The target, a YecA family protein from a Xanthomonadales bacterium: MIPYKPFAQQLKDNNVIATPAELHGHASGMLVVNHDMEVSHWIKLILEDYCFEGSNQSKLIPVLTALFDFAKDKLTADNYTFNLLLPADDNELSYRLEALSTWCSIFLTGMAYAGLKSDKNMHNDAHEFILDLEKIAKVDTMSGDSQGEEADFVELVEYVKAGTILLYQEFVQS

The starting antibody Fv: VH: EVQLQQSGPELVKPGASVKMSCKASGYTDTSPLMHWVKQKPGQGLEWIGYIRISDGKYKYNEKFKGKATLTSDKSSSTAYMELSSLTSEDSAVYYCARFDDKDYWGQGTLVTVSA VL: DIVMTQSPATLSVTPGDRVSLSCRASQSIFLFLHWYRQKSHESPRLLIKYADTLESGIPSRFSGSGSGSDFTLSINSVEPEDVGVYYCQNRLRKPYTFGSGTKLEIK

Predicted structure:
């Protein structure tokens, strides 16, 4: 498991705008659409879109490579060990929900970068999952009591994990 | 409430430089990105780049590298844009903006390049 | 860069008309499309975010629809105050490109 907080600090220190959740979501979205994606291509996109000018590429390349390879290894494993890279459970629920929403948003971005077209044919379950990702990706504050919200968060995370694997399997077959 | 106040209009000669400002108020203590957008008269909107006021880190649209220079002053919560080697193509209104969950726009700075 | 294409370029209408403005993205941007109105001599004002979500303070006669690459802004019953230029914006990835705009005029 990649330690979220230290990794977030390392990214910030090296002029990366994106959070660990955003980078993991982006890589996962690209890999789902194109599992043969070259890590160098992904790194180029991250340096172009999620880094300030003058980022230290020699420091960043090993870190980004490690993240990409981690996402690829877990996504291709047949043992359901793929997990979203999110803040630890000892953080406030609102912070973790925002990270999940952001993960889903950037996952969609990664799929678009990898060449997912709006007219791609896919099974209904995969299509429904993408529509659900769009809903989760919206930045909304929902009013309601906190009772049961933790269980709802866990179910939502499990749904996104399962759906990501579903998309991977869908696109590997095509 | 967030407000973005831009410096006043500029009338400048070709070849000169101009520096404009965008002062942010109503923030608590965040590190937001301040975006800059160009609009030529009667034309559409063009994204220039952004700067993080808290540490001056920036990113440009490739089209504007060498034309625009973004800087900031954390203590005054102010972002600056300098345009160099001005030509008539630089005559435009220049907006600063926040593109968060809610958008905030400055009132615009009119730059007129005239001999 | 993601190219945003708007149509029509100009729309002349009578108050009370229902109008629809089109925006197309050169690739899928899913729901990451915002709509703005710019009145003469004013800054752009956000109307719709995420394709269909009405911004606070915007009249309910405005609505948005679409996902992927094809999007529509609708005004149920145009009022004289709606005159201006309407822009769509890609919010999927930087640069956050804008469409060329649709100018709404009252006859």
């Amino acid at each position: 498991m990649i330690p979220y907080k230290p990794f977030a600090q390392q990214l910030k220190d090296n002029n990366v705008i994106a959070t660990p959740a955003e980078l993991h979501g982006h890589a996962s979205g690209m890999l789902v659409v194109n599992h043969d994606m070259e890590v160098s291509h992904w790194i180029k996109l991250i340096l172009e879109d999620y880094c300030f000018e003058g980022s230290n590429q020699s420091k960043l390349i090993p870190v980004l490579t490690a993240l990409f390879d981690f996402a690829k290894d877990k996504l291709t494993a047949d043992n359901y060990t793929f997990n979203l890279l999110l803040p630890a459970d000892d953080n406030e629920l609102s912070y973790r929900l925002e990270a999940l929403s952001t993960w889903c948003s950037i996952f969609l971005t990664g799929m678009a970068y990898a060449g997912l077209k709006s007219d791609k044919n896919m099974h209904n379950d995969a299509h429904e999952f993408i529509l659900d990702l769009e809903k989760i990706a919206k930045v909304d504050t929902m009013s309601g009591d906190s009772q049961g919200e933790e269980a709802d968060f866990v179910e939502l995370v499990e749904y996104v994990k399962a759906g990501t694997i579903l998309l991977y399997q869908e696109f590997v077959q095509s | 409430e967030v407000q973005l106040q831009q410096s006043g209009p500029e009338l400048v000669k070709p070849g000169a430089s101009v520096k404009m400002s965008c002062k942010a108020s109503g923030y608590t203590d965040t590190s937001p990105l301040m975006h800059w957008v160009k609009q030529k008269p009667g034309q559409g909107l063009e994204w220039i780049g952004y700067i993080r006021i808290s540490d001056g880190k920036y990113k440009y649209n490739e089209k504007f590298k060498g034309k625009a220079t973004l800087t900031s002053d954390k203590s005054s919560s102010t972002a600056y844009m300098e345009l160099s080697s001005l030509t008539s193509e630089d005559s435009a209104v220049y907006y600063c903006a926040r593109f968060d969950d809610k958008d905030y726009w400055g009132q615009g700075t009119l730059v007129t390049v005239s001999a | 860069d993601i190219v945003m294409t708007q149509s029509p370029a100009t729309l002349s209408v009578t108050p009370g008309d229902r109008v629809s403005l089109s925006c197309r993205a050169s690739q899928s941007i899913f729901l990451f499309l915002h709509w703005y109105r710019q009145k003469s001599h004013e800054s752009p004002r956000l109307l719709i975010k995420y394709a269909d979500t009405l911004e606070s303070g915007i009249p309910s006669r405005f609505s948005g629809s679409g996902s992927g690459s094809d999007f529509t802004l609708s005004i149920n019953s145009v009022e004289p105050e709606d005159v201006g230029v309407y822009y769509c914006q890609n919010r999927l990835r930087k640069p956050y490109t804008f469409g060329s705009g649709t100018k709404l005029e009252i006859k």

H: and L: mark the antibody's heavy and light chains, each numbered sequentially, and unprefixed residues belong to the target. All structures and binding effects here are computed predictions, with no experiment behind them.

The site has two parts. The heavy chain, mainly through CDR-H2, meets loops bearing Asn15, Ile17, Phe52 and Glu53. The light chain covers a helical surface where nonpolar Leu108 and Ala112 lie near charged Glu134 and Lys138. Each mutant is compared with the parent sequence, meaning the best design so far.

Does L:K94P weaken binding? Yes, it is predicted to. In CDR-L3, L:Lys94 only grazes Asp49. Proline removes a positive charge near that acid and constrains the backbone, but the mutant cannot be placed reliably on the target, so the cause is unclear.

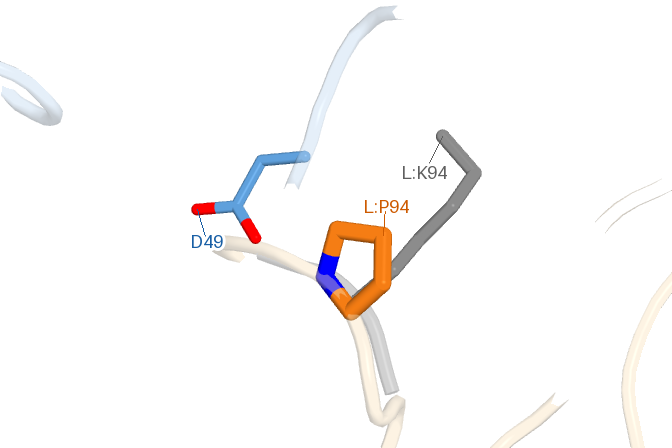
L:K94P near Asp49, with the old side chain gray, the new one orange and target residues blue. In every panel, a dashed line is a polar contact in that particular model; the discussion ignores those that don't recur across predictions.

Does H:Y58W weaken or strengthen binding? The model says it weakens it. H:Tyr58, in CDR-H2, rests against Glu53, and their backbones share a hydrogen bond. Tryptophan may be too bulky for this close approach, though no dependable structure shows it.

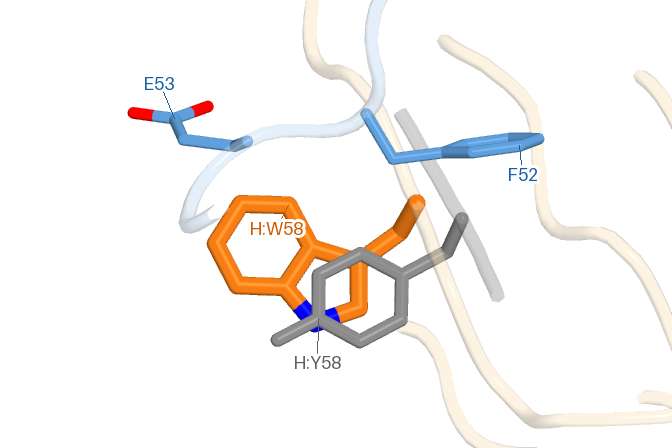
H:Y58W beside Phe52 and Glu53.

How would you characterise the effect of H:Y58H? Favourable: predicted binding improves, and this mutant becomes the parent sequence. Histidine keeps both contacts with Glu53. Nearby, H:Tyr50 gains a hydrogen bond to the Cys51 backbone, H:Lys59 settles against Glu48, and H:Arg52 replaces H:Lys57 as the hydrogen-bond partner of Asn15. The smaller ring may let CDR-H2 fit more snugly.

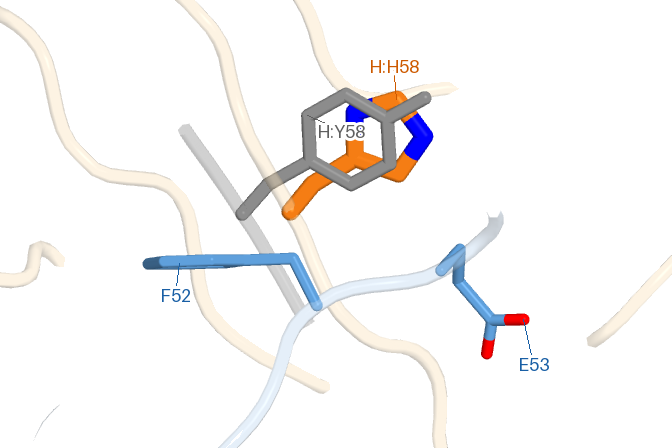
H:Y58H beside Phe52 and Glu53.

Should we worry about H:R52Q + H:H58I? Yes, binding is predicted to worsen greatly. In the parent sequence, H:Arg52 of CDR-H2 bonds to Asn15 and lies against Phe52, while H:His58 holds Glu53. Glutamine is shorter and uncharged, and isoleucine branches close to the backbone. Either could disturb the loop, but the binding geometry is uncertain and neither is tested alone.

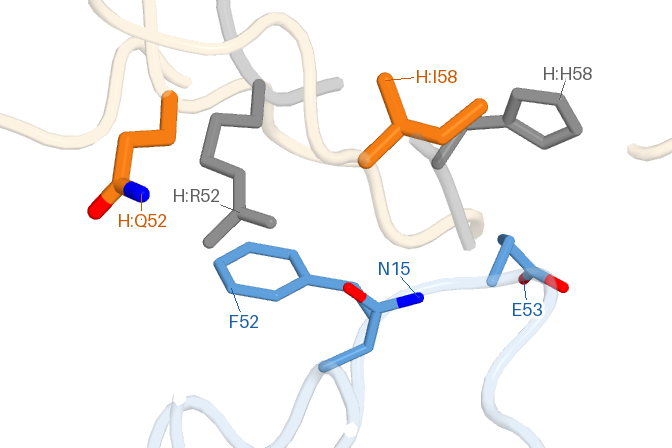
H:R52Q + H:H58I with Asn15, Phe52 and Glu53.

If you are choosing a design to order, is L:F30Y + L:Y50H better or worse than the parent sequence? Worse; predicted binding drops. L:Phe30, in CDR-L1, sits among Leu108, Met111, Ala112, Leu116 and Ile130, and L:Tyr50, in CDR-L2, leans on Lys138. A hydroxyl may be unwelcome in that greasy patch, and histidine offers Lys138 less surface. With two changes and no trustworthy pose, both explanations remain guesses.

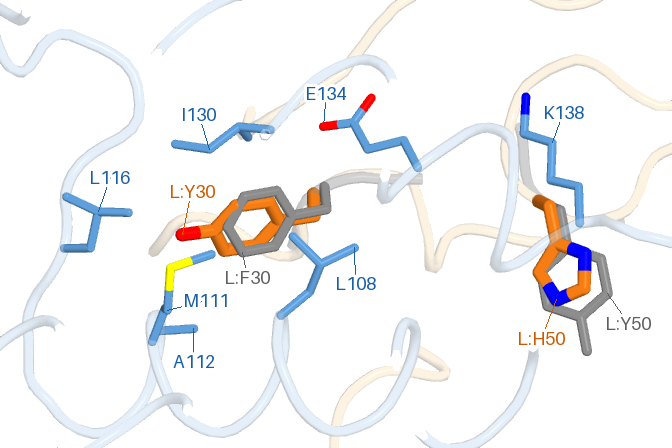
L:F30Y + L:Y50H with Leu108, Ala112, Leu116, Ile130 and Lys138.

Which ranks higher, H:K59L + L:F32L or the parent sequence? The parent sequence is predicted to bind far more strongly. H:Lys59, in CDR-H2, lies against Glu48 and Glu53, where a positive charge suits. L:Phe32, in CDR-L1, covers Ser105 and Leu108. The leucines remove the charge and the flat ring together, and the model finds no convincing placement, so the loss cannot be apportioned.

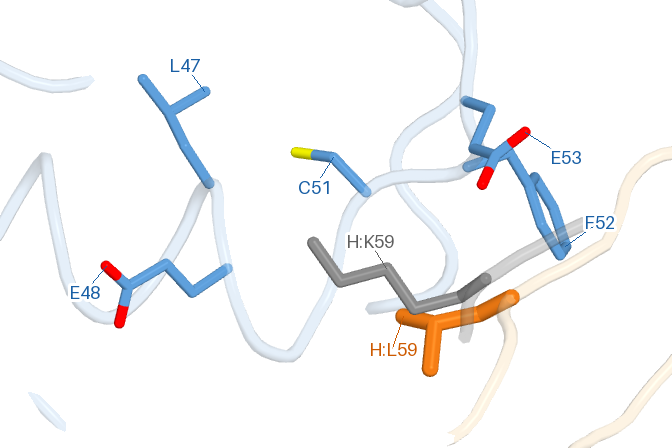
H:K59L with Glu48, Phe52 and Glu53.

Does L:L31Y weaken binding? No, it is predicted to strengthen it, and the substitution is carried forward. In CDR-L1, L:Leu31 touches Glu134 and Lys138. Tyrosine keeps both and also reaches Leu108, although L:Tyr50 loses contact with Lys138. A broad ring with a polar tip plausibly suits this border between nonpolar and charged surface.

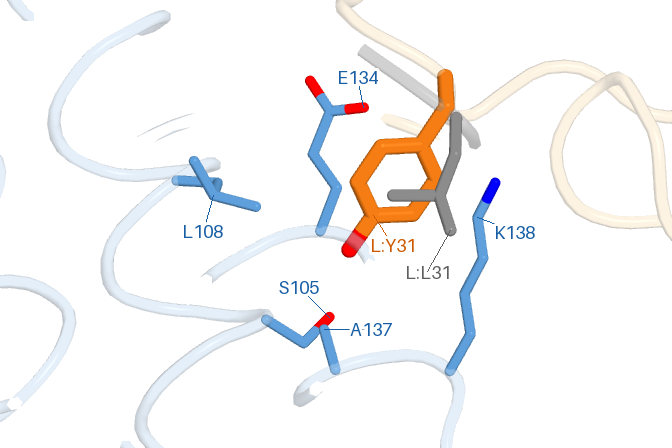
L:L31Y with Leu108, Glu134 and Lys138.

Does H:K59T + L:L92F weaken or strengthen binding? It weakens it sharply in the prediction. H:Lys59 now donates hydrogen bonds to the backbones of Leu47 and Glu48, which threonine is probably too short to reach. L:Leu92, in CDR-L3, fits against Thr109 and Ala112, where phenylalanine might crowd. The mutant has no reliable pose, and either substitution could be responsible.

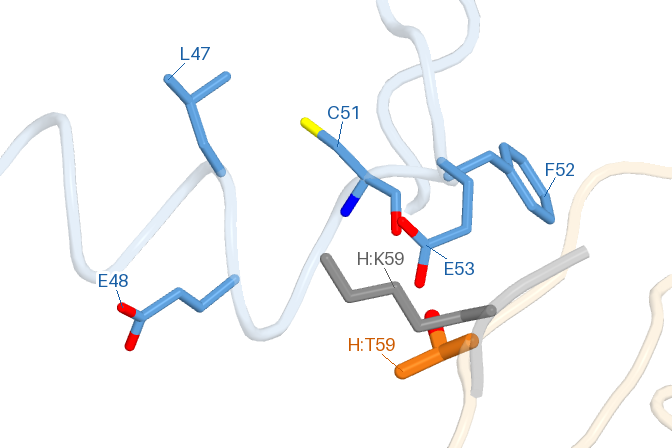
H:K59T, laid onto the earlier design's pose, with Leu47, Glu48, Phe52 and Glu53.

How would you describe the effect of H:D101K + L:K94P? Favourable: modelled binding improves, and both substitutions join the parent sequence. H:Asp101, in CDR-H3, has no consistent target contact, whereas lysine forms a salt bridge with Glu98 and a hydrogen bond to the Val139 backbone. At L:94, lysine's hydrogen bond to the Asp49 backbone gives way to proline resting against that residue.

Elsewhere, L:Tyr50 and L:Thr53 engage Lys138, while H:Lys59 lets go of Leu47 and takes over the Cys51 backbone bond from H:Tyr50. The new salt bridge is an appealing explanation, since L:K94P alone fares worse in the starting design. However, the parent sequence has changed since then, and H:D101K is never isolated.

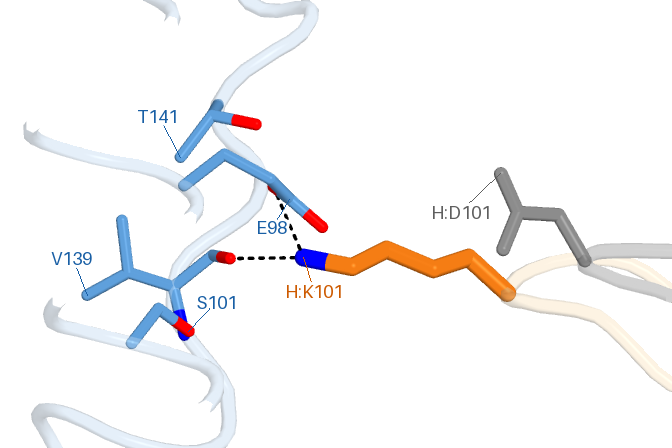
H:D101K with Glu98 and Val139.

Is L:F30T cause for concern? Yes, binding is expected to worsen. L:Phe30 here spans Ala112 and Leu116, while threonine touches only Ala112. A short, polar side chain probably leaves the hydrophobic patch underfilled.

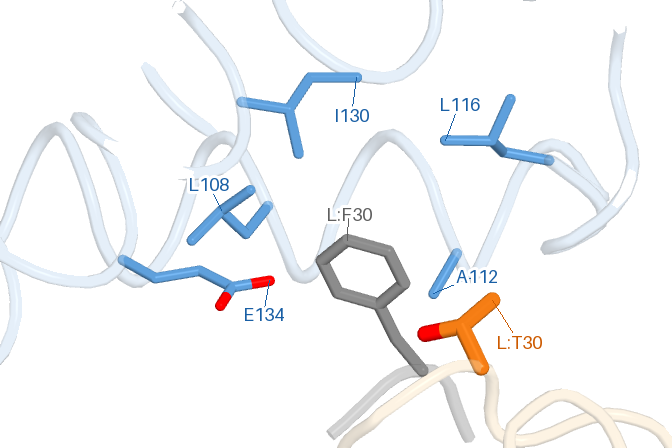
L:F30T with Leu108, Ala112 and Leu116.

Would L:F32H be a better or worse design to order than the parent sequence? Worse; computed binding drops. Histidine trades the phenyl ring's packing against Leu108 and Thr109 for a hydrogen bond to Thr109. Contacts with Glu53 shift and L:Phe30 gains Tyr113, but L:Tyr31 loses Glu134 and L:Tyr50 loses Lys138. The new bond apparently cannot repay the lost packing.

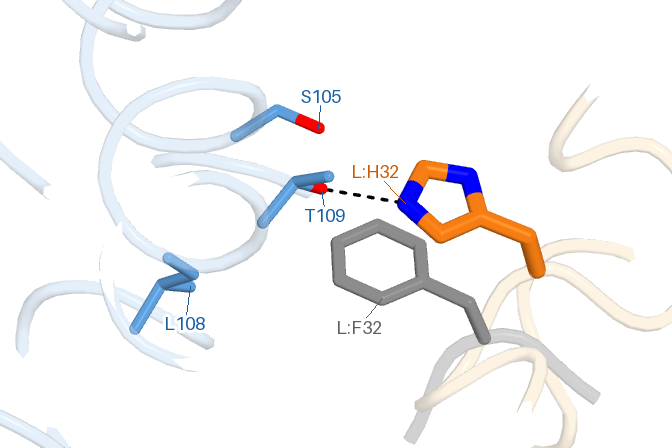
L:F32H with Ser105, Leu108 and Thr109.

How does H:K57L + L:F32K rank against the parent sequence? The parent sequence is predicted to bind much more strongly. At H:57, in CDR-H2, leucine still touches Asn15 and Phe52 but lacks lysine's hydrogen bond to Asn15. L:Lys32 bonds to Ser105 and Thr109 while giving up Leu108. L:Tyr31 and L:Arg93 gain hydrogen bonds too, but L:Thr53 loses Lys138 and L:Leu92 loses Ala112. This mutant alone cannot show which substitution does the harm.

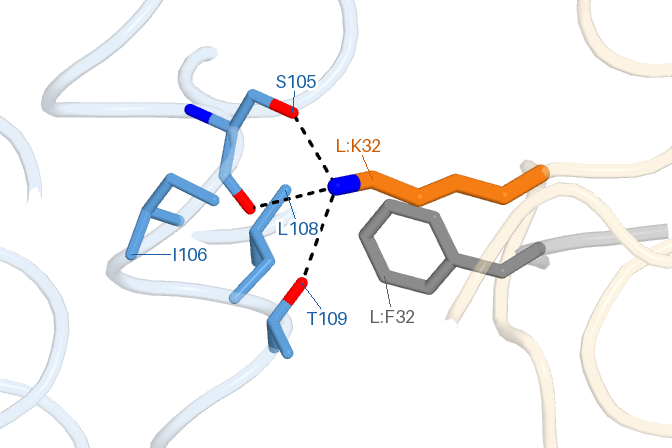
L:F32K with Ser105, Leu108 and Thr109.

Does L:F32K by itself weaken binding? Yes, the predicted loss is large, so it needs no help from H:K57L. Lysine again replaces the ring's packing with hydrogen bonds to Ser105 and Thr109. L:Arg93 gains a bond to Tyr113, and L:Leu92 loses Ala112. Shielding a charge from water without an acidic partner probably costs more than these bonds return.

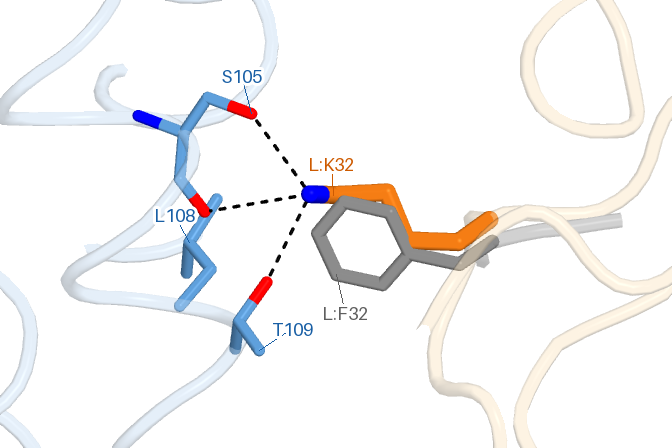
L:F32K alone, with Ser105, Leu108 and Thr109.

Does L:F30V weaken or strengthen binding? The prediction is that it weakens it. Where phenylalanine covers Ala112 and Leu116, valine merely brushes Leu108 and Ala112. L:Phe32 also loses Leu108 and Thr109, and L:Thr53 loses its bond to Lys138. Valine is nonpolar yet falls short as threonine does, suggesting that size matters here.

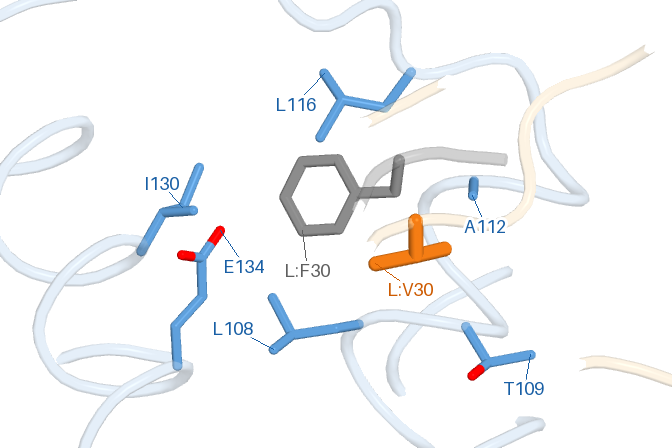
L:F30V with Leu108, Ala112 and Leu116.

The best design overall carries H:Y58H + H:D101K + L:L31Y + L:K94P. It is predicted to bind far better than the start, with moderate confidence in the modelled interface.

Its sequence: VH: EVQLQQSGPELVKPGASVKMSCKASGYTDTSPLMHWVKQKPGQGLEWIGYIRISDGKHKYNEKFKGKATLTSDKSSSTAYMELSSLTSEDSAVYYCARFDKKDYWGQGTLVTVSA VL: DIVMTQSPATLSVTPGDRVSLSCRASQSIFYFLHWYRQKSHESPRLLIKYADTLESGIPSRFSGSGSGSDFTLSINSVEPEDVGVYYCQNRLRPPYTFGSGTKLEIK

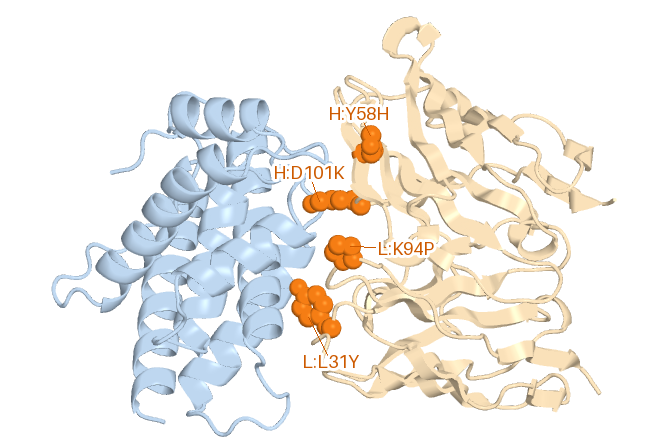
The final complex, with the target pale blue, the binder pale orange and side chains that differ from the start as orange spheres.

What does this target want from a binder? On the helices, the predictions favor phenylalanine at L:30 over Ala112 and Leu116, phenylalanine at L:32 over Leu108 and Thr109, and tyrosine at L:31 bridging Leu108 and Glu134. L:Leu92 adds nonpolar contact, and CDR-L2 holds Lys138 through L:Tyr50, L:Asp52 and L:Thr53.

On the loops, they favor histidine over tyrosine or tryptophan at H:58, with its backbone paired to Glu53, while H:Leu33, H:Tyr50, H:Arg52 and H:Lys57 surround Phe52. Long, positive side chains serve the acidic edges: H:Lys59 at the Glu48 and Cys51 backbones, H:Lys65 at Glu53, L:Arg93 at Glu48 and Asp49, and H:Lys101 at Glu98. Support for these comes from modelled contacts and combined substitutions, and L:Pro94 is favored only in company with H:Lys101.

Above all, the predictions argue against shrinking L:Phe30 or trading the packing of L:Phe32 for polar or charged groups, even ones that add hydrogen bonds.